The surface this binder covers is mainly a long strand, and the loop after it, near the N-terminus of a bacterial enzyme, a RimI-like ribosomal protein S18 acetylase. The binder, a minibinder of 81 residues, pairs its own strands with both edges of that strand. All structures and binding changes here come from computation, and none has been observed in an experiment.

Target: MNLLKFIIYERIEKKMQIRKFTSNDIPSMRSIWNEIVKEGNAFPQETEFENDEEAFQFFKNQTYTAVAEEKGIILGLYILHPNNIGRCSSIANASYAVLQKHRGKGIGEKLVQDSLRQGTLQGFHILQFNAVVKSNIGAIHLYQKLGFKTLGEIPKCYRQKDGTFENLLLFFHEL

Starting binder: MSLNILELPLAPDQPANINLTRIDFDDPDSAYRAAALDERTGDTYHATLRREGDIWTIVIWREGSPDRHVFERTNAEFAAA

Co-folded model of the target and the binder:
Amino acid sequence: MNLLKFIIYERIEKKMQIRKFTSNDIPSMRSIWNEIVKEGNAFPQETEFENDEEAFQFFKNQTYTAVAEEKGIILGLYILHPNNIGRCSSIANASYAVLQKHRGKGIGEKLVQDSLRQGTLQGFHILQFNAVVKSNIGAIHLYQKLGFKTLGEIPKCYRQKDGTFENLLLFFHEL
Amino acid sequence: MSLNILELPLAPDQPANINLTRIDFDDPDSAYRAAALDERTGDTYHATLRREGDIWTIVIWREGSPDRHVFERTNAEFAAA
């Protein structure tokens, strides 16, 4: 009899998961979303959600809404929805929110990867971004790393909080 | 010091013993890597132990082989080993 004696040498850390949102997530999701709106350097939206019911209706009405969670704490989120109507409805758009204090930990990358997977599962053919601020070097590097291709650049179309305008880059990824 | 040993029937004449001393039985969503050396052949064997809720899944394979040996155990069986 040839006995194999196994020794455990590593615990695999399972720190974070991406999952569909639930109604219990809404207070955290609203807080995260409103913080990104307040920053005024990424989202086109200027108006925060005033209450949890407004936030719930917004997130529920997307094609798919997901959160990044670790040990019961919501670290970030994304929404996925059609970018266009009718014959172009196979093009998706997404928005990602990660609080500044949680950035640099790979959360954004996992959210984008999950949105690509969900884009396919939800029947989209393309994931397109319309409003990537050109000064956001980190996001641009991440999207290029993940295989997004640049469609073009729109000059001076994003109004910053200080009243100056930035260029936007457009990206797409096949699904 | 007591050693918690899980015995698995990898093959008719080749049992596998896994030392569970380092396992956190209170974490329902954990995973571990393990290895063994077959001193008779020089082959290295690998294992992963993954828990989802009450169920552990153990996968064992010889390095370089595409074959996988899969076992399932409840946490109660695992902890009582």
């Amino acid at each position: 009899m040839n006995l194999l004696k196994f020794i455990i040498y590593e615990r695999i850390e399972k720190k974070m998961q991406i999952r569909k949102f639930t109604s219990n997530d809404i207070p955290s999701m609203r807080s995260i979303w409103n913080e990104i709106v307040k920053e005024g350097n990424a989202f086109p939206q200027e108006t925060e959600f005033e209450n949890d019911e407004e936030a719930f209706q917004f997130f529920k009405n997307q094609t798919y809404t997901a959160v990044a969670e670790e040990k019961g704490i919501i670290l970030g989120l994304y929404i996925l929805h059609p970018n266009n109507i009718g014959r172009c409805s196979s093009i998706a758009n997404a928005s990602y929110a990660v609080l500044q204090k949680h950035r640099g930990k790979g959360i954004g990358e996992k959210l984008v990867q999950d949105s690509l997977r969900q884009g396919t599962l939800q029947g989209f053919h393309i994931l397109q971004f319309n409003a990537v601020v050109k000064s956001n070097i980190g996001a641009i590097h991440l999207y290029q790393k993940l295989g997004f291709k640049t469609l073009g650049e729109i000059p001076k179309c994003y109004r910053q909080k200080d009243g100056t305008f930035e260029n936007l880059l457009l990206f797409f990824h096949e699904l | 010091m007591s050693l918690n040993i899980l015995e698995l029937p990898l093959a008719p004449d080749q049992p596998a013993n896994i030392n569970l001393t380092r396992i956190d039985f209170d974490d329902p969503d954990s995973a571990y890597r393990a290895a063994a050396l077959d001193e008779r052949t020089g082959d290295t064997y690998h294992a992963t132990l993954r828990r989802e809720g009450d169920i552990w899944t153990i996968v064992i394979w010889r390095e370089g082989s595409p074959d996988r040996h899969v076992f399932e155990r409840t946490n109660a069986e695992f902890a009582a080993a």

Every edit is in the binder. Each mutant is made from, and compared with, the baseline, which is the best design up to that point.

## Mutant 1

Problem: Binder A16 rests against target F6, while binder D27 and D29 form salt bridges with target R11 and K14, respectively. Should I prioritize A16Y/D27E/D29K when choosing which binders to make?

Solution: No, predicted binding falls sharply, and the model finds no reliable pose. Tyrosine may crowd F6, and lysine may repel K14, but the three effects cannot be separated.

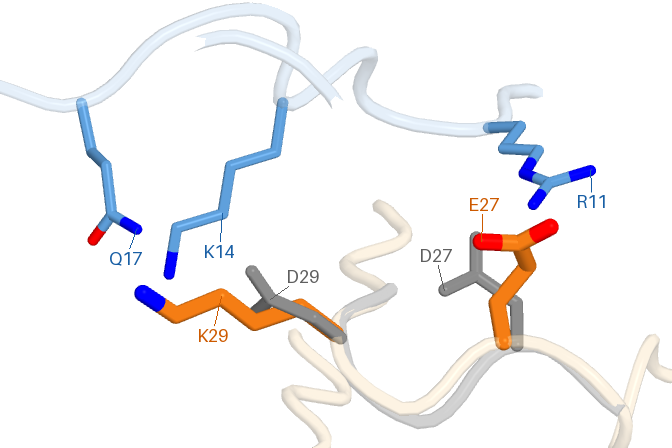
D27E and D29K laid onto the earlier pose near target R11, K14 and Q17, with old side chains in gray, new ones in orange and target residues in blue. In every panel, a dashed line is a polar contact in that particular model; some don't hold up in repeat predictions, and the text doesn't count them.

## Mutant 2

Problem: Binder A47, in the fourth strand, also touches target F6. Does the A47Y variant bind less or more avidly than the baseline?

Solution: Far less avidly, the model predicts, and its placement becomes uncertain. Several binder side chains already surround F6, so there is probably no room for a whole aromatic ring.

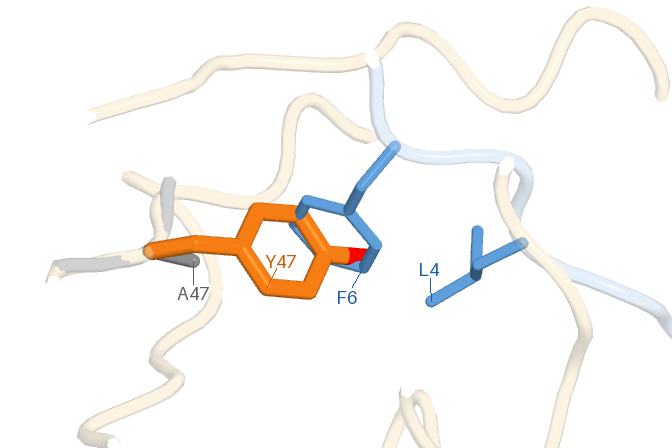
A47Y laid onto the earlier pose, with target L4 and F6.

## Mutant 3

Problem: Binder D24, in a loop, makes a salt bridge with target R11. Does the D24Q variant retain less affinity than the baseline?

Solution: No, it is expected to retain about the same, and the baseline stands. Glutamine hydrogen-bonds to R11 in place of the salt bridge. With binder D27 also pairing with that arginine, a neutral partner here seems sufficient.

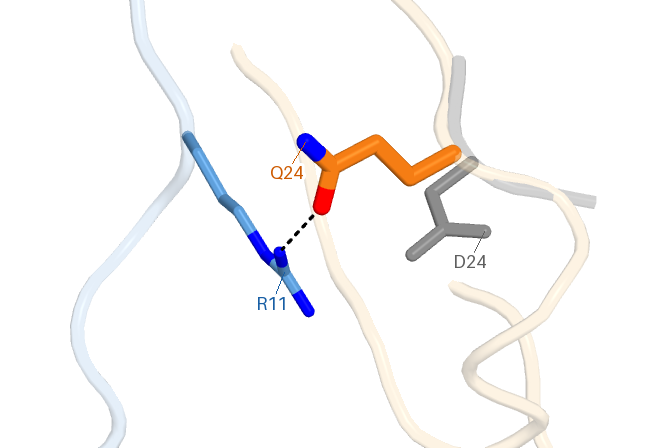
D24Q and target R11, with the old binder laid onto the new pose.

## Mutant 4

Problem: Binder A16 meets target F6, and binder Y32 lies against target I8 and R11. Binder R33 pairs with the backbone of target Y9 and E10, touches both and I12, and makes a salt bridge with E10. Should I prioritize A16I/Y32F/R33V?

Solution: No, computed binding falls, with no dependable pose. Valine cannot keep the salt bridge, isoleucine adds bulk beside F6, and phenylalanine lacks tyrosine's hydroxyl. Any of these could contribute.

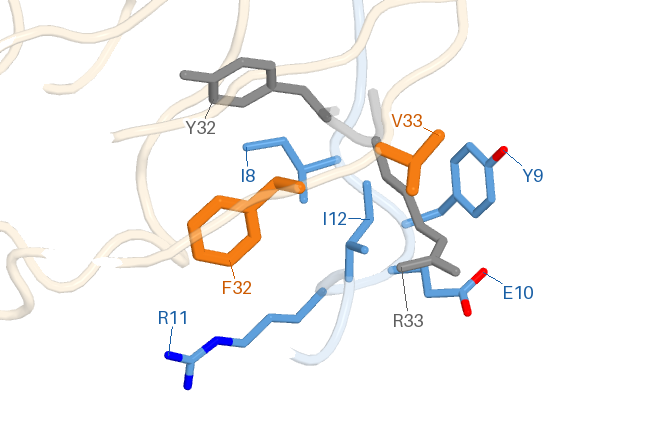
R33V and Y32F beside target I8, Y9, E10, R11 and I12.

## Mutant 5

Problem: D24A shortens the binder aspartate that pairs with target R11 to a methyl group. Does this variant bind less or more avidly than the baseline?

Solution: About equally avidly in the model, so the edit is not kept. Alanine hardly reaches R11. Elsewhere, binder I18 gains contact with target I8, and binder D29 and A31 with target K71. Together with D24Q, this suggests that the charge at position 24 is dispensable.

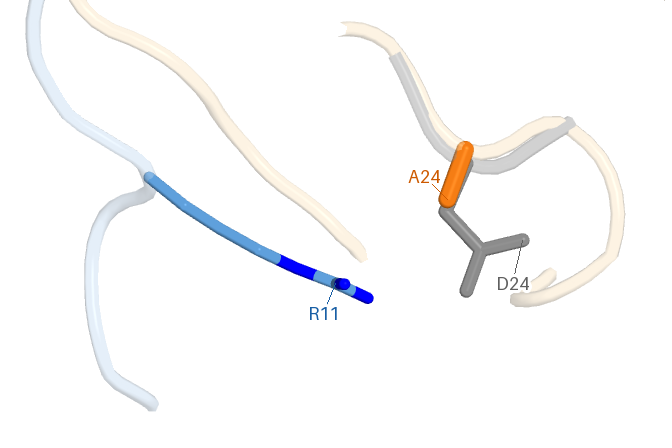
D24A and target R11, with the old binder laid onto the new pose.

## Mutant 6

Problem: Binder P15 leans on target L3 and makes a backbone hydrogen bond with target L4. Does the P15V variant retain less affinity than the baseline?

Solution: No, predicted affinity is about level, and proline stays. Valine has the backbone NH that proline lacks, and it adds a backbone bond to target N2 as well as contact with target M1. Binder D29 loses its salt bridge with target K14, which may offset these gains.

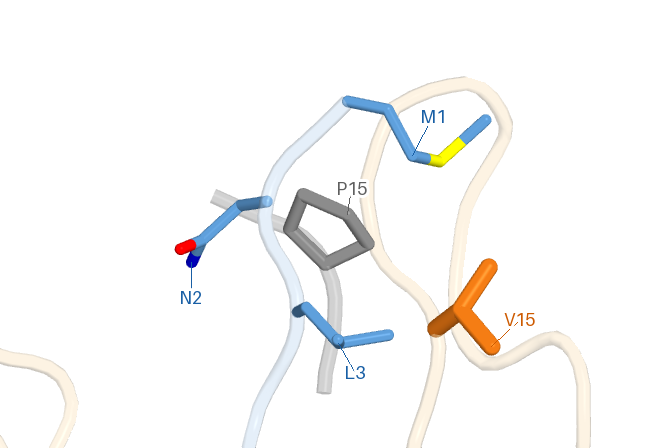
P15V beside target M1, N2 and L3.

## Mutant 7

Problem: Binder Y32 covers target I8 and R11, binder A34 sits against target F6 and I8, and binder H46 only grazes F6. Should I prioritize Y32R/A34E/H46R?

Solution: No, modelled binding drops steeply, and no trustworthy pose emerges. Glutamate would put a charge against two hydrophobic side chains, and arginine at 32 could repel R11. Both are plausible causes, though none of the edits is tested alone.

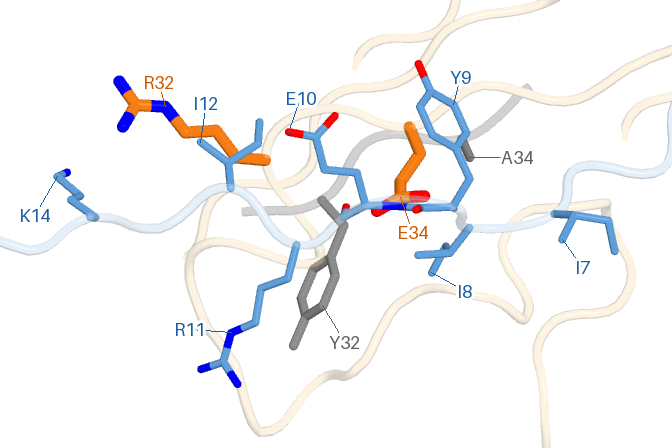
Y32R and A34E laid onto the earlier pose, along target I7 through I12 and K14.

## Mutant 8

Problem: Binder L20, in the loop after the second strand, just brushes target I8. Does the L20S variant bind less or more avidly than the baseline?

Solution: Less avidly, by prediction, and the model cannot place it with confidence. So faint a contact does not explain the loss. Leucine may help hold the binder's loop in shape, which a small polar serine would do poorly.

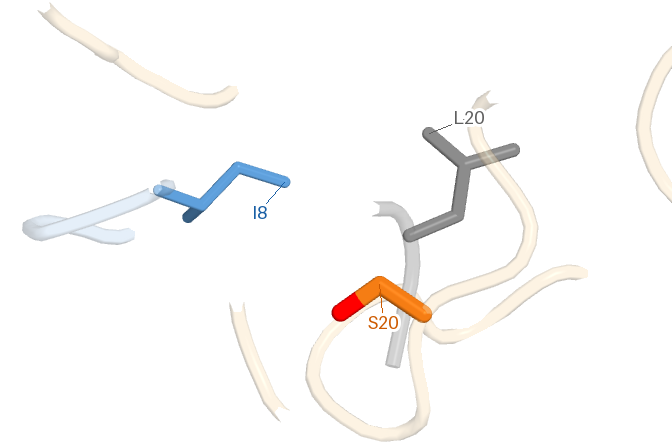
L20S laid onto the earlier pose, near target I8.

## Mutant 9

Problem: Binder D27 is the other aspartate paired with target R11. Does the D27I variant retain less affinity than the baseline?

Solution: Yes, much less is predicted, with no settled pose. Isoleucine cannot form the salt bridge, and its branched side chain may suit the loop badly. The two aspartates appear unequal, since position 24 gives up its charge at little cost.

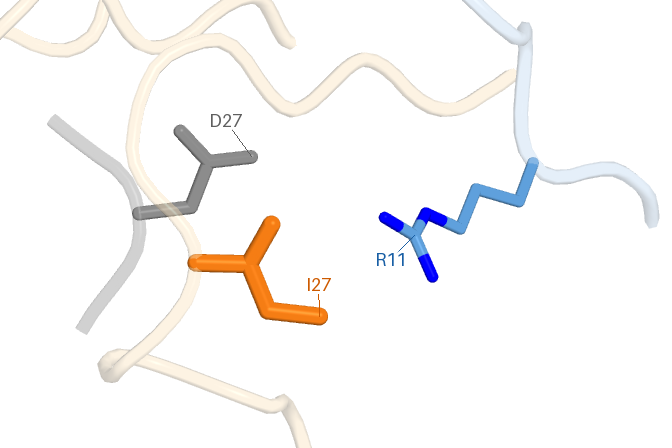
D27I beside target R11.

## Mutant 10

Problem: Binder P15 contacts target L3 and L4, binder A47 touches target F6, and binder P66, in a loop, has no lasting contact with the target. Should I prioritize P15Q/A47V/P66L?

Solution: Yes, predicted binding rises, and all three edits enter the baseline. Q15 adds a backbone bond to target N2, V47 stays against F6, and L66 reaches a new patch formed by target I26, E53 and F56. Binder D29 trades target K14 for K71, while binder R33 gains a salt bridge with target E69 but comes near the like charge of target R19.

The new patch is an appealing explanation, since P15V makes the same backbone bond without a net gain. Still, no edit is isolated. Valine evidently can be accommodated at 47, where tyrosine seems too large.

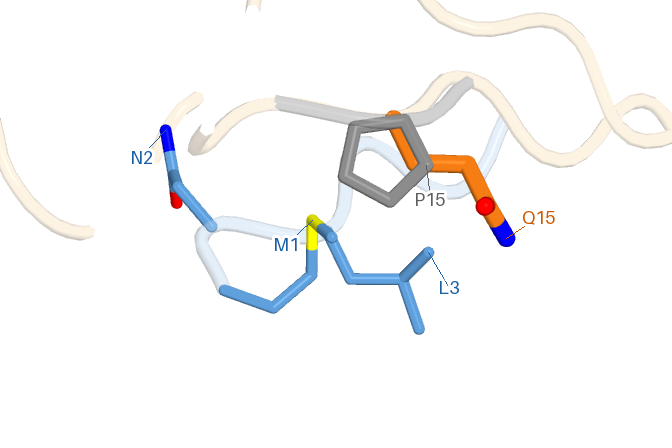
P15Q beside target M1, N2 and L3, with the old binder laid onto the new pose.

## Mutant 11

Problem: In the new baseline, binder R68 hydrogen-bonds to target N24. Does the R68L variant bind less or more avidly?

Solution: Less avidly, the model says. Leucine makes no stable target contact, and binder R50 loses a hydrogen bond to the backbone of target K71. A long polar side chain probably helps fasten this loop to the target helix that carries N24.

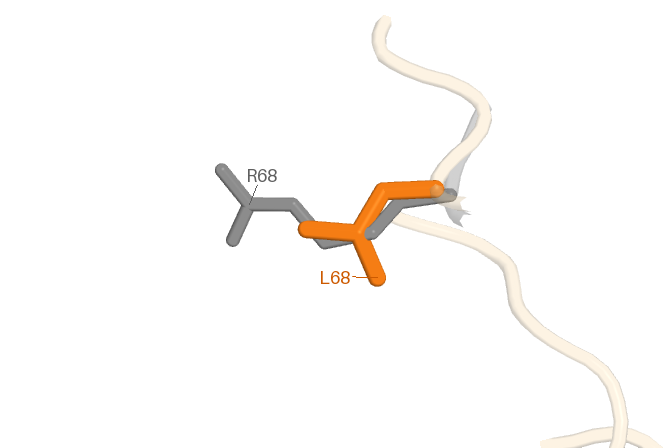
R68L, with the old binder laid onto the new pose.

## Mutant 12

Problem: Binder A35 pairs with the backbone of target I7 and touches target Y9. Does the A35M variant retain less affinity than the baseline?

Solution: No, it is predicted to hold more, and M35 joins the baseline. Its partners are unchanged, so the contacts alone do not explain the gain. The longer, flexible methionine may cover more of the Y9 ring, and it generally suits a strand better than alanine does.

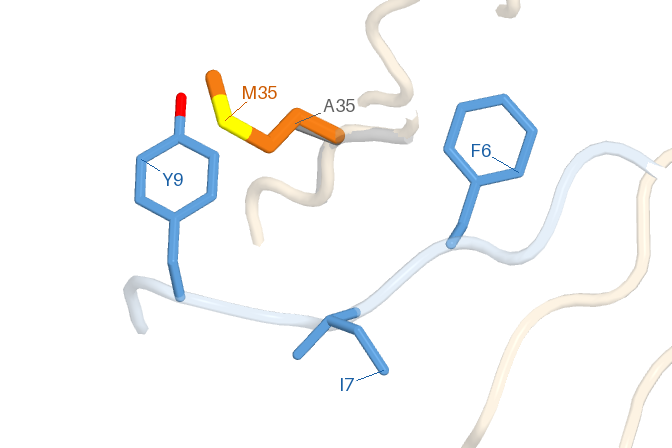
A35M beside target F6, I7 and Y9.

## Mutant 13

Problem: A16F puts a ring where binder A16 presents a methyl group to target F6. Should I prioritize it?

Solution: No, expected binding falls. Phenylalanine touches both target L4 and F6, but binder Q14 and A36 lose contact with L4, and A36 also with target K5. The ring seems to gain its contacts by displacing its neighbors. That fits the poor showing of the mutants carrying tyrosine or isoleucine here, although those have other edits too.

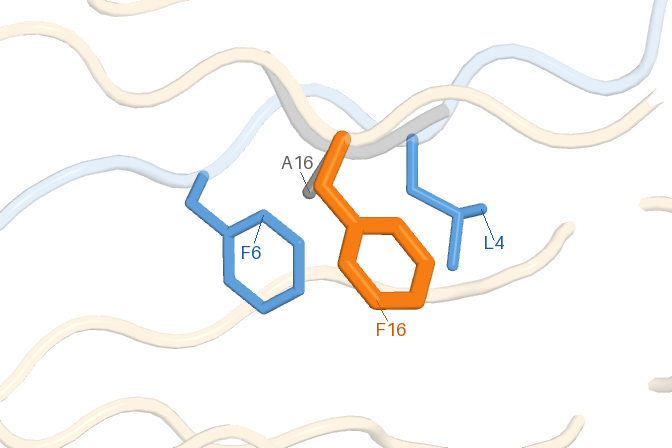
A16F beside target L4 and F6.

## Mutant 14

Problem: Binder G64, in the same loop as L66, only skims target S23 and F56. Does the G64D variant bind less or more avidly than the baseline?

Solution: More avidly, according to the model, and D64 is carried forward. Aspartate settles against F56 and forms no salt bridge with the target. The benefit may come from the added contact, or from a loop that is less floppy without glycine.

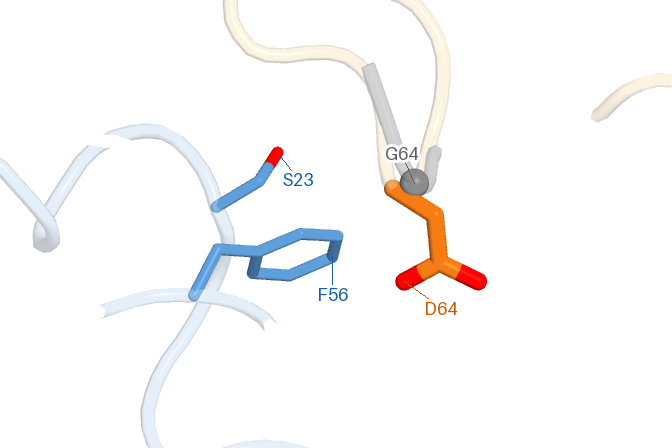
G64D beside target S23 and F56.

## Mutant 15

Problem: Binder D13 makes a backbone bond with target N2, and binder L20 grazes target I8. Binder L66 now nestles among target I26, D52, E53 and F56. Does the D13Y/L20F/L66A variant retain less affinity than the baseline?

Solution: Yes, computed affinity is far lower, and the pose is unreliable. Alanine would leave much of the patch under L66 uncovered. The two new rings may also do harm, especially as position 20 has already proved sensitive to serine.

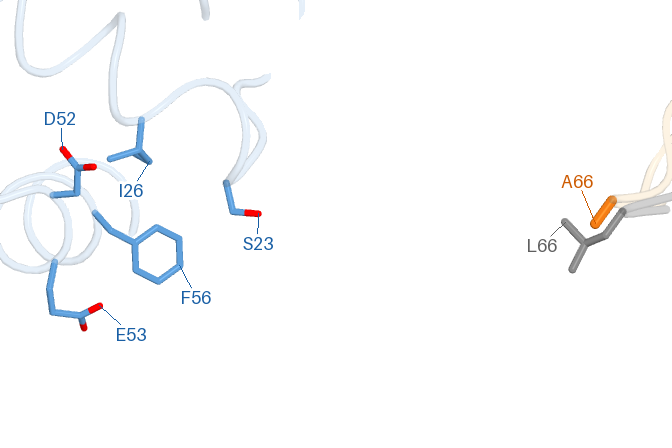
L66A beside target S23, I26, D52, E53 and F56.

## Mutant 16

Problem: Binder Q14 lies against target N2 and L4. Should I prioritize Q14W?

Solution: No, binding is predicted to fall. Tryptophan finds no steady partner on the target. Binder N17 loses contact with target L3, binder N19 loses its backbone bond to target F6, and binder A34 loses contact with that residue. Binder L37 gains a backbone bond to target K5 and binder I60 touches F6, but the bulky ring appears to unsettle the pairing overall.

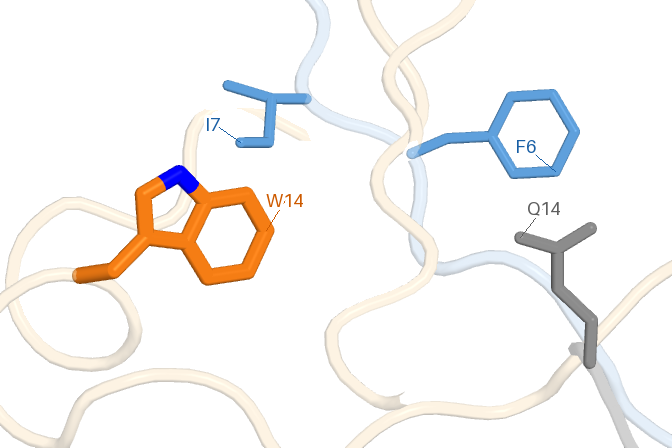
Q14W with target F6 and I7, the old binder laid onto the new pose.

## Mutant 17

Problem: A16G removes the methyl group that binder A16 sets against target F6. Does this variant bind less or more avidly than the baseline?

Solution: Far less avidly in the prediction. Glycine keeps no steady contact, and the pose shifts. Binder D13 and Q14 let go of target N2, and Q14 also of L4, while new contacts form with target K5 and N24. Glycine likely leaves a gap and loosens the strand. As larger residues also fare badly, alanine looks like the best fit among those tried.

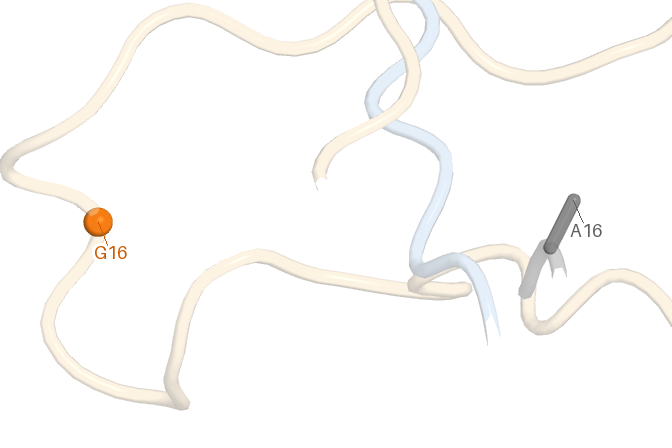
A16G, with the old binder laid onto the new pose.

## Mutant 18

Problem: Binder V59, in the fifth strand, makes only glancing contact with target N24. Does the V59N variant retain less affinity than the baseline?

Solution: Yes, the model predicts much less. Asparagine is just as marginal a contact for N24, while binder Q15 gains contact with target M1 and binder R68 bonds to the N24 backbone. These changes do not account for the loss. Valine favors strands and asparagine does not, so the binder's own sheet may suffer.

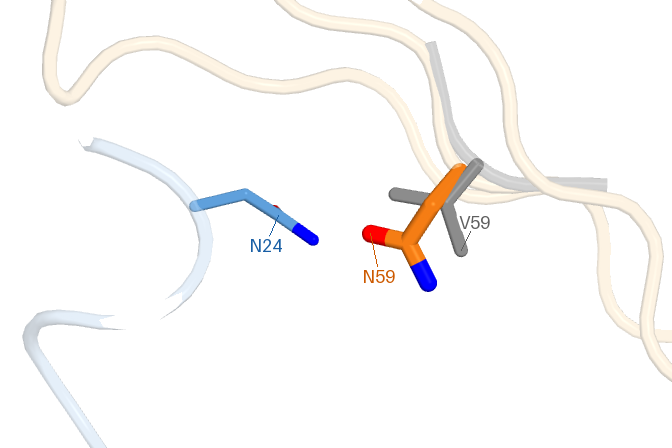
V59N beside target N24.

## What this target wants from a binder

The best design is mutant 14, carrying P15Q/A35M/A47V/G64D/P66L. It is predicted to bind far better than the starting design, and its interface is modelled with confidence.

Final binder: MSLNILELPLAPDQQANINLTRIDFDDPDSAYRAMALDERTGDTYHVTLRREGDIWTIVIWREDSLDRHVFERTNAEFAAA

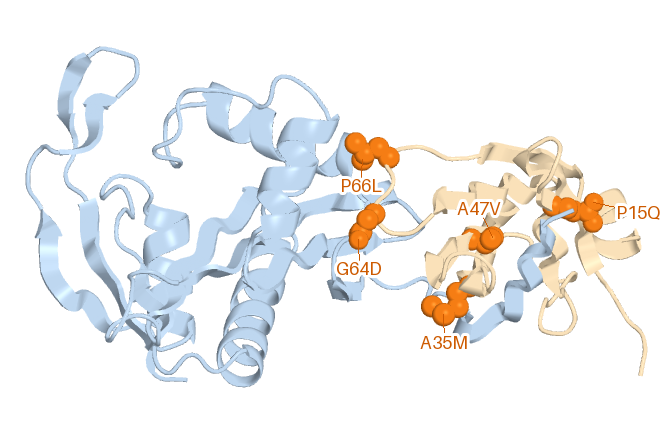
The whole final complex, with the target in pale blue, the binder in pale orange and the side chains that differ from the start as orange spheres.

The predictions favor backbone pairing along both edges of the target's N-terminal strand. Binder residues 13, 15, 17 and 19 bond to target N2, L4 and F6, while binder residues 31, 33 and 35 bond to target I7, Y9, E10 and I12. Around target L4, F6 and I8, the preference is for compact nonpolar side chains: alanine at binder position 16, with A34, A36 and V47 alongside. Over target Y9, the longer methionine is preferred at binder position 35.

Among the polar contacts, the predictions favor keeping binder D27 opposite target R11 and binder R68 opposite target N24, whereas binder position 24 tolerates neutral residues. Binder R33 pairs with target E10 and E69, though it is never edited alone. The best design also covers a second patch, on the target's helices around I26 and F56, with binder L66 and D64. Of those two, only D64 has its benefit isolated.

The predictions argue against aromatic rings at binder positions 14, 16 and 47, glycine at 16, and hydrophobic replacements for D27 or R68. Charges at 32 and 34 are suspect, on the evidence of one combined mutant. Small polar replacements for binder L20 and V59 are also disfavored, probably because residues that scarcely meet the target can still support the fold that does.